The target, a cytidine deaminase from an unclassified Haladaptatus, poses a problem of mixed chemistry. The site combines a strand bearing hydrophobic side chains with nearby helices and loops that carry acidic and polar groups. A binder must cover the nonpolar surface while compensating any polar groups it shields from water.

Target sequence: MNALIEAARDIQAAAHVPYSDYRVGAALETADGIVFTGCNLENANYSNSLHAEEVAIAEAVKNGHREFARIAVSSGRRDGVTPCGMCRQTLSEFCDKDLVVLCDEGDSVTEYTLGELLPNTITEGHLK

Starting design, a 78-residue minibinder: SNIYEEIVEDLQKEYNVEVELVGAYETSDPDYIIVDLLLKAKDGSSESEVIILVDKSMSDEEIRKKFERAVKLFEENN

Computed backbone of the complex, before any changes:
């Protein structure tokens, strides 16, 4: 079992999910091996909800960490949850395409790179 | 006290940060320990919870350097 996945599982207890009861945790590891966690925070207007990955990134960046190696994502159902499209785009703002994304399947872990999850999205383009 | 408590005590003497060892737990990965630290500005203005994944093969000095990196960056940004 991956220890980063276990950290993503543990933070789920802090999730604010009164509407769905669907807890999600994320564990973001810096290039230096320091881990920041986040859990989802639901809003009655679901489009305003904060995702676990966003919370983890915000904490890391707020504390001066800018280089990341891996992120683990886990739901309370251990159902192989992946970052949603918005979270993939947010991750691409702070992380390279070689960021390792670990998704918790319960008895196993599925690994992607961020680049595999974003093959056809707008990336580091400039408007001139 | 254990090595994590010793490191935390040392780092509190060297940096202007409150460092609390929240816990250290075994994982289902037998090679790693999860260490949970709570970092606080001494004036109470900010705090951050950080996790250190400690490979059981790491030396005490390697562990200290990981903890120290987190504490130092917290001090610099808070």
């Amino acid at each position: 079992m991956n220890a980063l996945i276990e950290a993503a599982r543990d933070i789920q207890a802090a999730a604010h999910v009164p509407y769905s009861d669907y807890r999600v945790g994320a564990a973001l590891e810096t290039a230096d091996g320091i881990v920041f966690t986040g859990c989802n925070l639901e809003n009655a207007n679901y489009s305003n909800s904060l995702h676990a990955e966003e919370v983890a990134i915000a904490e890391a960046v707020k504390n001066g960490h800018r280089e990341f190696a891996r992120i683990a994502v886990s739901s309370g159902r251990r159902d192989g949850v992946t970052p949603c499209g918005m979270c993939r785009q947010t991750l691409s703002e702070f992380c390279d395409k070689d960021l390792v994304v670990l998704c918790d399947e319960g008895d196993s872990v599925t690994e992607y790179t961020l680049g595999e999850l974003l093959p056809n999205t707008i990336t580091e383009g400039h408007l001139k | 006290s254990n090595i994590y408590e010793e490191i935390v005590e040392d780092l509190q003497k060297e940096y202007n940060v409150e460092v609390e060892l929240v816990g250290a737990y075994e994982t289902s990965d037998p090679d790693y320990i999860i260490v949970d630290l709570l970092l606080k500005a001494k004036d109470g203005s900010s705090e951050s919870e950080v996790i250190i994944l400690v490979d059981k093969s790491m030396s005490d000095e390697e562990i200290r350097k990981k903890f120290e990196r987190a504490v130092k960056l917290f001090e610099e940004n808070n």

All structures are computed, and every effect on binding is a judgment drawn from a model's assessment of the predicted interface, not a measurement. Each trial changes one binder residue in the incumbent, the best design so far.

## Trial 1: Position 51

I51→M ranks worse than the starting design. I51, in the binder's third strand, pairs backbone to backbone with target V35 and rests against that residue. The methionine variant cannot be placed reliably, so its contacts are unknown. Isoleucine's β-branched side chain favors strand geometry, which may matter here.

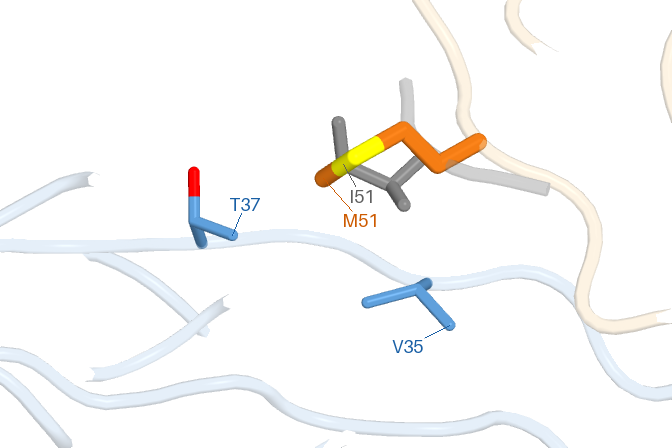
I51→M near target V35 and T37, with the old side chain in gray, the new one in orange and target residues in blue. Dashes in these pictures mark polar contacts in a single prediction; the text counts only contacts that most of the models share.

## Trial 2: Position 70

With A70→H, the modelled interface deteriorates sharply. A70, in the binder's second helix, lies against target I34, whereas the histidine variant yields no trustworthy arrangement. An imidazole ring is probably too large or too polar to replace this methyl group.

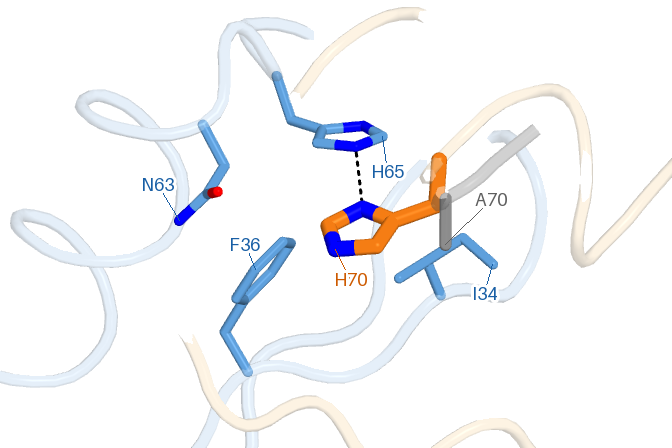
A70→H near target I34, F36, N63 and H65.

## Trial 3: Position 50

V50→P outperforms the incumbent in silico and is carried forward. Both side chains at this loop position contact target F36, and with proline the neighboring binder E49 gains a backbone hydrogen bond to target E59. Proline may restrict the loop to a favorable shape while keeping a nonpolar surface against the aromatic ring.

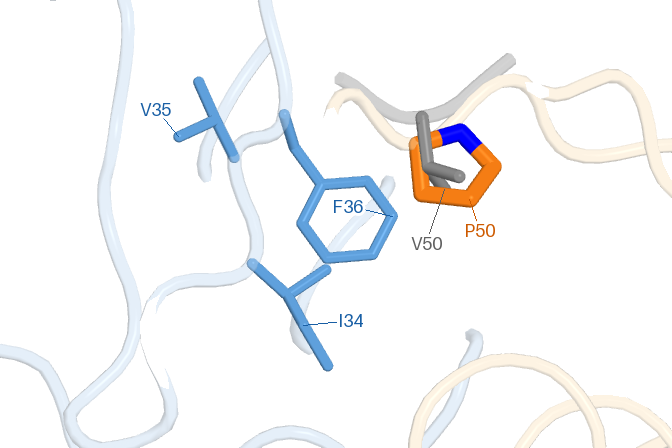
V50→P near target I34, V35 and F36.

## Trial 4: Position 25

Y25→R is predicted to be advantageous and is adopted. The tyrosine, in the binder's first strand, has no persistent contact with the target. Arginine forms a salt bridge with target D10, and binder T27 now touches target E6. A long cationic side chain appears well matched to this acidic helix face.

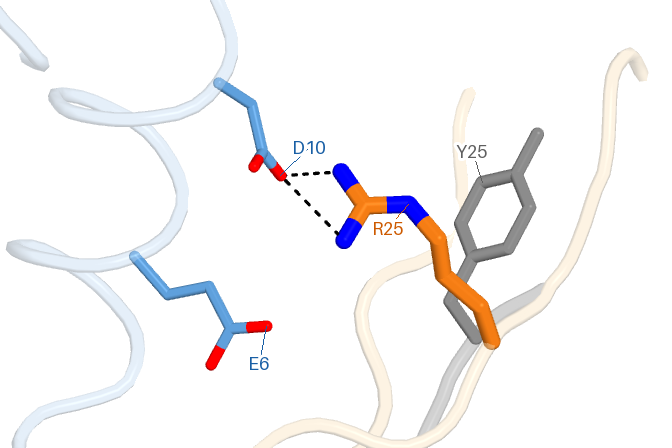
Y25→R near target E6 and D10.

## Trial 5: Position 78

N78→E underperforms in silico. The binder's C-terminal asparagine hydrogen-bonds to target N63, while glutamate finds no lasting partner. The loss of that bond is the likely cause, as glutamate is longer and lacks the amide's ability to donate.

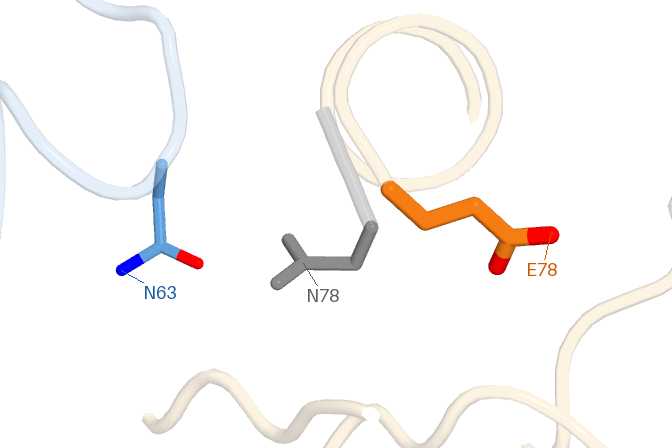
N78→E near target N63.

## Trial 6: Position 28

S28→R is predicted to be tolerated, without gain, so serine stays. This loop residue keeps its backbone hydrogen bond to target E6 but loses serine's side-chain bond. Arginine contacts target M1, and binder T27 gains contact with target A3. However, the new charge sits near target R9 and R78, and repulsion may offset the added packing.

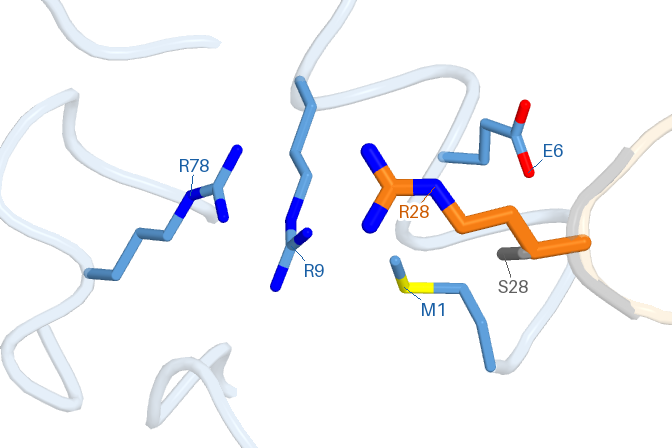
S28→R near target M1, E6, R9 and R78.

## Trial 7: Position 25

The modelled interface deteriorates with R25→T. Short, neutral threonine makes no sustained target contact, so the salt bridge to target D10 disappears, as does the contact between binder T27 and target E6. Together with the tyrosine result, this suggests that the position needs positive charge with enough reach.

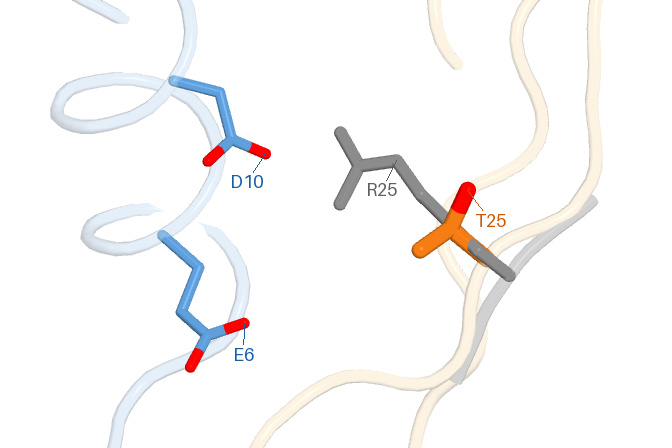
R25→T near target E6 and D10.

## Trial 8: Position 78

N78→F ranks worse than the incumbent. Phenylalanine cannot maintain the hydrogen bond to target N63 and finds no stable packing in exchange. An acidic and an aromatic replacement both give up this bond, which points to the asparagine amide as the useful feature.

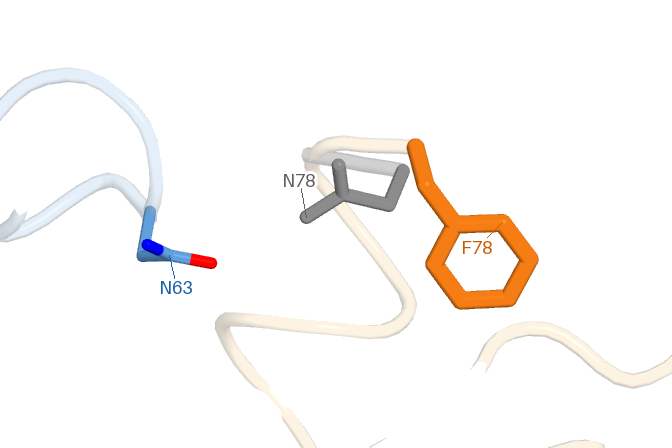
N78→F near target N63.

## Trial 9: Position 77

N77→S leaves the ranking essentially unchanged and is not retained. Asparagine, at the end of the binder's second helix, lies against target N63. Serine preserves that contact and adds hydrogen bonds to the backbone of target N63 and G64. These may merely replace bonds to water, leaving little net benefit.

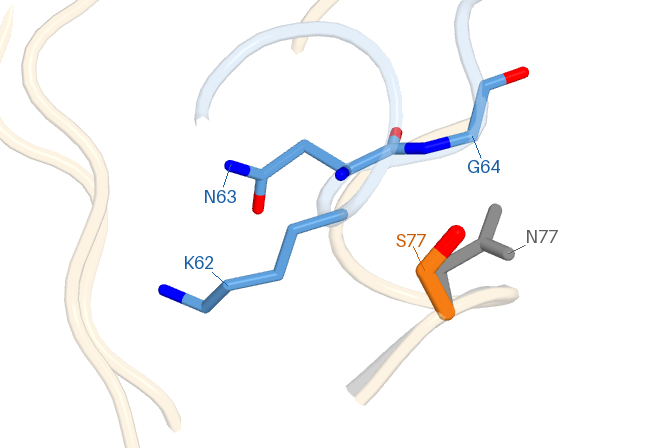
N77→S near target K62, N63 and G64.

## Trial 10: Position 27

With T27→S, the modelled interface improves, and this design becomes the incumbent. Threonine in this loop only rests against target E6, whereas serine hydrogen-bonds to it. Removing the methyl group plausibly frees the hydroxyl to turn toward the carboxylate.

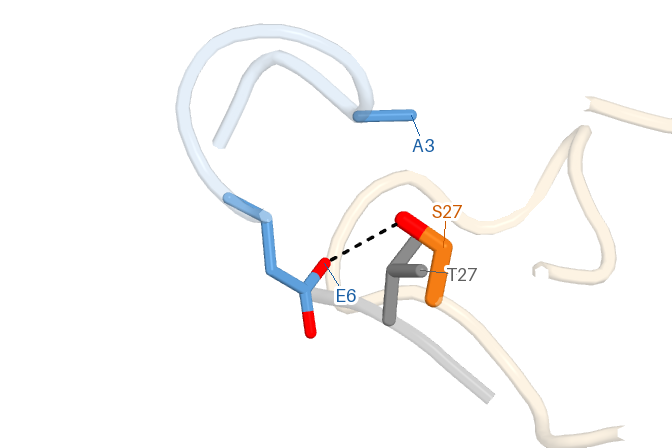
T27→S near target A3 and E6.

## Trial 11: Position 64

R64→F is neutral in silico, and arginine remains. Neither side chain at this position in the second helix engages the target consistently. Elsewhere, the variant shows a backbone hydrogen bond from binder E49 to target E59 and contact between binder K66 and target G33, without a predicted benefit.

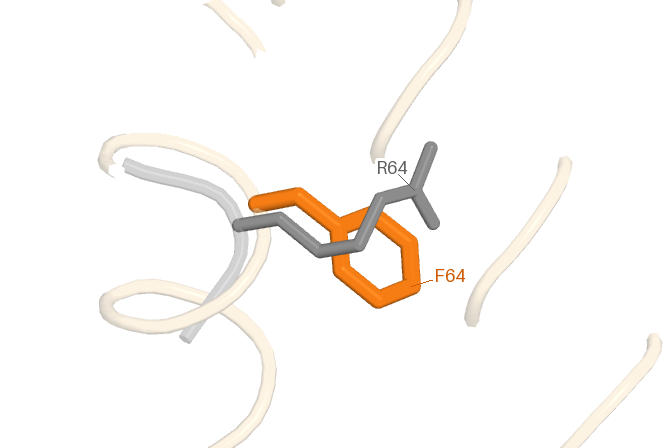
R64→F, with no target residue close enough to be drawn.

## Trial 12: Position 66

K66→I ranks better and is carried forward. Lysine and isoleucine, in the second helix, both only graze target D32, G33 and I34, and binder I52 loses its contact with target I34. The contacts do not explain the improvement.

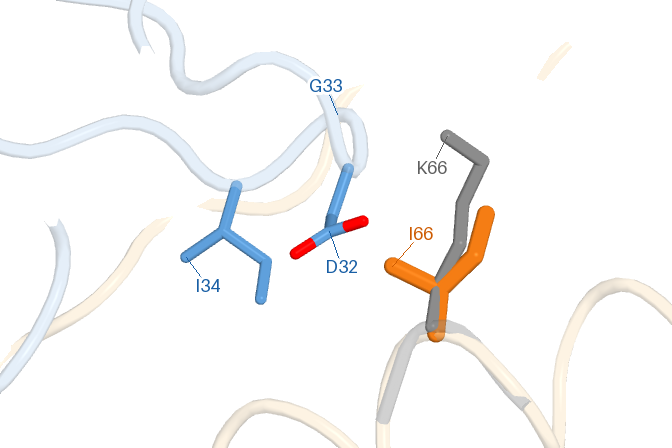
K66→I near target D32, G33 and I34.

## Trial 13: Position 28

S28→R, applied to the updated incumbent, again ranks about level and is not kept. Arginine preserves the contact with target M1 and the backbone hydrogen bond to target E6, but replaces serine's side-chain bond to E6 with packing. Target R9 is again close, which may cancel any benefit of a cation near E6.

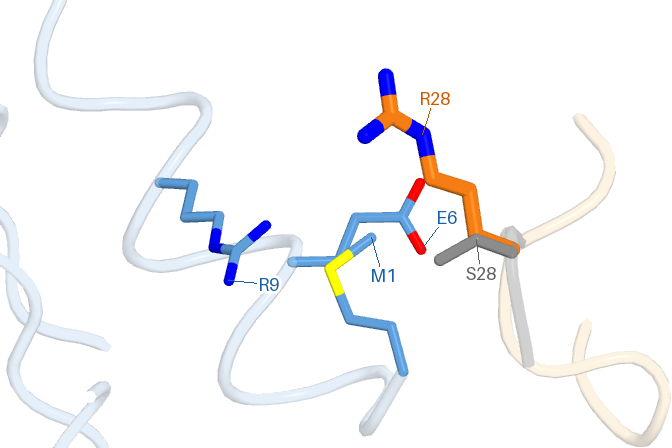
S28→R near target M1, E6 and R9.

## Trial 14: Position 66

I66→L is predicted to be damaging. Leucine sits more fully against target D32, G33 and I34 than isoleucine does, and binder I52 regains contact with target I34. The added contact does not account for the decline. Because the two residues are isomers, shape seems to matter more than hydrophobicity alone.

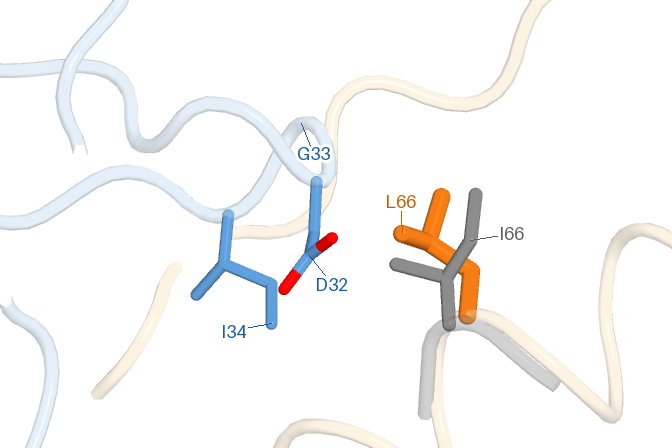
I66→L near target D32, G33 and I34.

## Trial 15: Position 70

A70→N underperforms by a large margin in silico. Asparagine keeps the contact with target I34 and adds a hydrogen bond to target H65. Around it, binder R69 loses contact with target I34, while binder I52 and L73 gain contact with target I34 and G64, respectively. As with histidine, a larger polar group probably fits poorly against the hydrophobic I34, although size and polarity cannot be separated here.

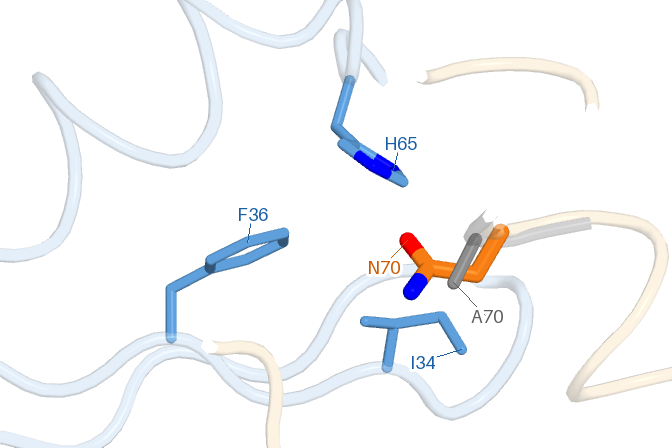
A70→N near target I34, F36 and H65.

## Trial 16: Position 12

Q12→R makes no appreciable difference to the modelled interface, so glutamine stays. Neither residue, in the binder's first helix, maintains contact with the target. Positive charge without a partner appears to offer little.

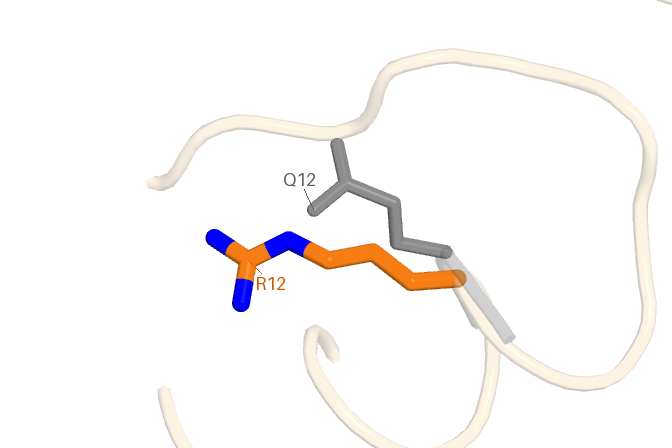
Q12→R, with no target residue close enough to be drawn.

## Trial 17: Position 29

The D29→Q variant ranks worse. Aspartate in this loop lies against target A3, whereas the longer glutamine contacts target M1 instead. Binder S27 also loses its hydrogen bond to target E6, suggesting that D29 helps position the loop for that bond.

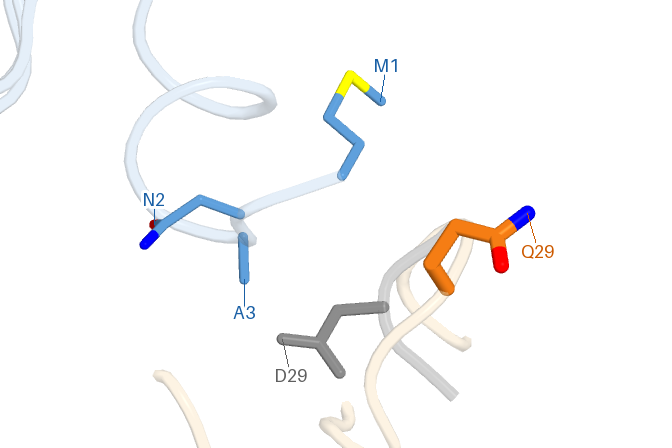
D29→Q near target M1, N2 and A3.

## Trial 18: Position 9

E9→R is predicted to be tolerated but brings no advantage, and the incumbent stands. Neither glutamate nor arginine at this position in the first helix has a regular target partner, which probably explains why reversing the charge matters so little.

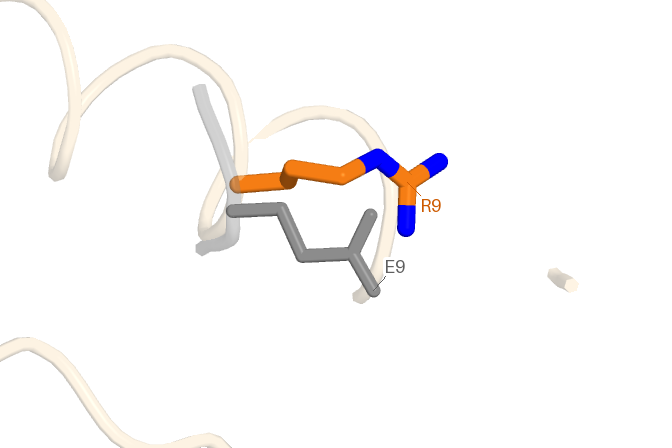
E9→R, with no target residue close enough to be drawn.

## Resulting design and site preferences

The best design carries Y25→R + T27→S + V50→P + K66→I. It ranks far better than the starting design, and its interface is predicted with confidence.

Final sequence: SNIYEEIVEDLQKEYNVEVELVGARESSDPDYIIVDLLLKAKDGSSESEPIILVDKSMSDEEIRKIFERAVKLFEENN

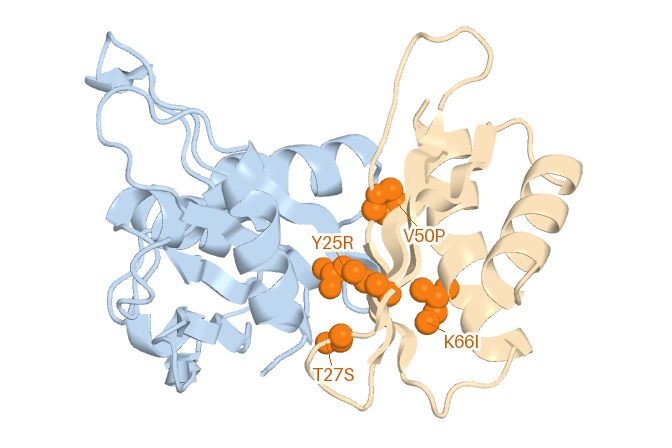
The whole final complex, with the target in pale blue, the binder in pale orange and side chains that differ from the start as orange spheres.

Along the target's strand, the predictions favor compact nonpolar side chains: binder P50 against target F36, I51 against target V35 with backbone pairing, and A70 against target I34. Binder L53, R69 and L73 extend this surface, and R69 also forms a salt bridge with target D32, though none of them is varied here. Isoleucine is preferred at binder position 66, for reasons the contacts leave open.

At the target's N-terminal helix, the predictions favor a long cation and small hydroxyl donors. In the final model, binder R25 forms salt bridges with both target E6 and D10, while S27 and S28 hydrogen-bond to E6, apparently supported by binder D29. At the other side of the site, binder S48 and E49 hydrogen-bond to target E59, and the amide of binder N78 pairs with target N63.

The predictions disfavor larger polar residues at binder position 70 most strongly. They also weigh against methionine at 51, leucine at 66, glutamine at 29, and replacements that forfeit the salt bridge at 25 or the hydrogen bond at 78. Arginine earns nothing where it lacks a partner or approaches the target's own arginines, and extra contacts alone do not ensure a better modelled interface.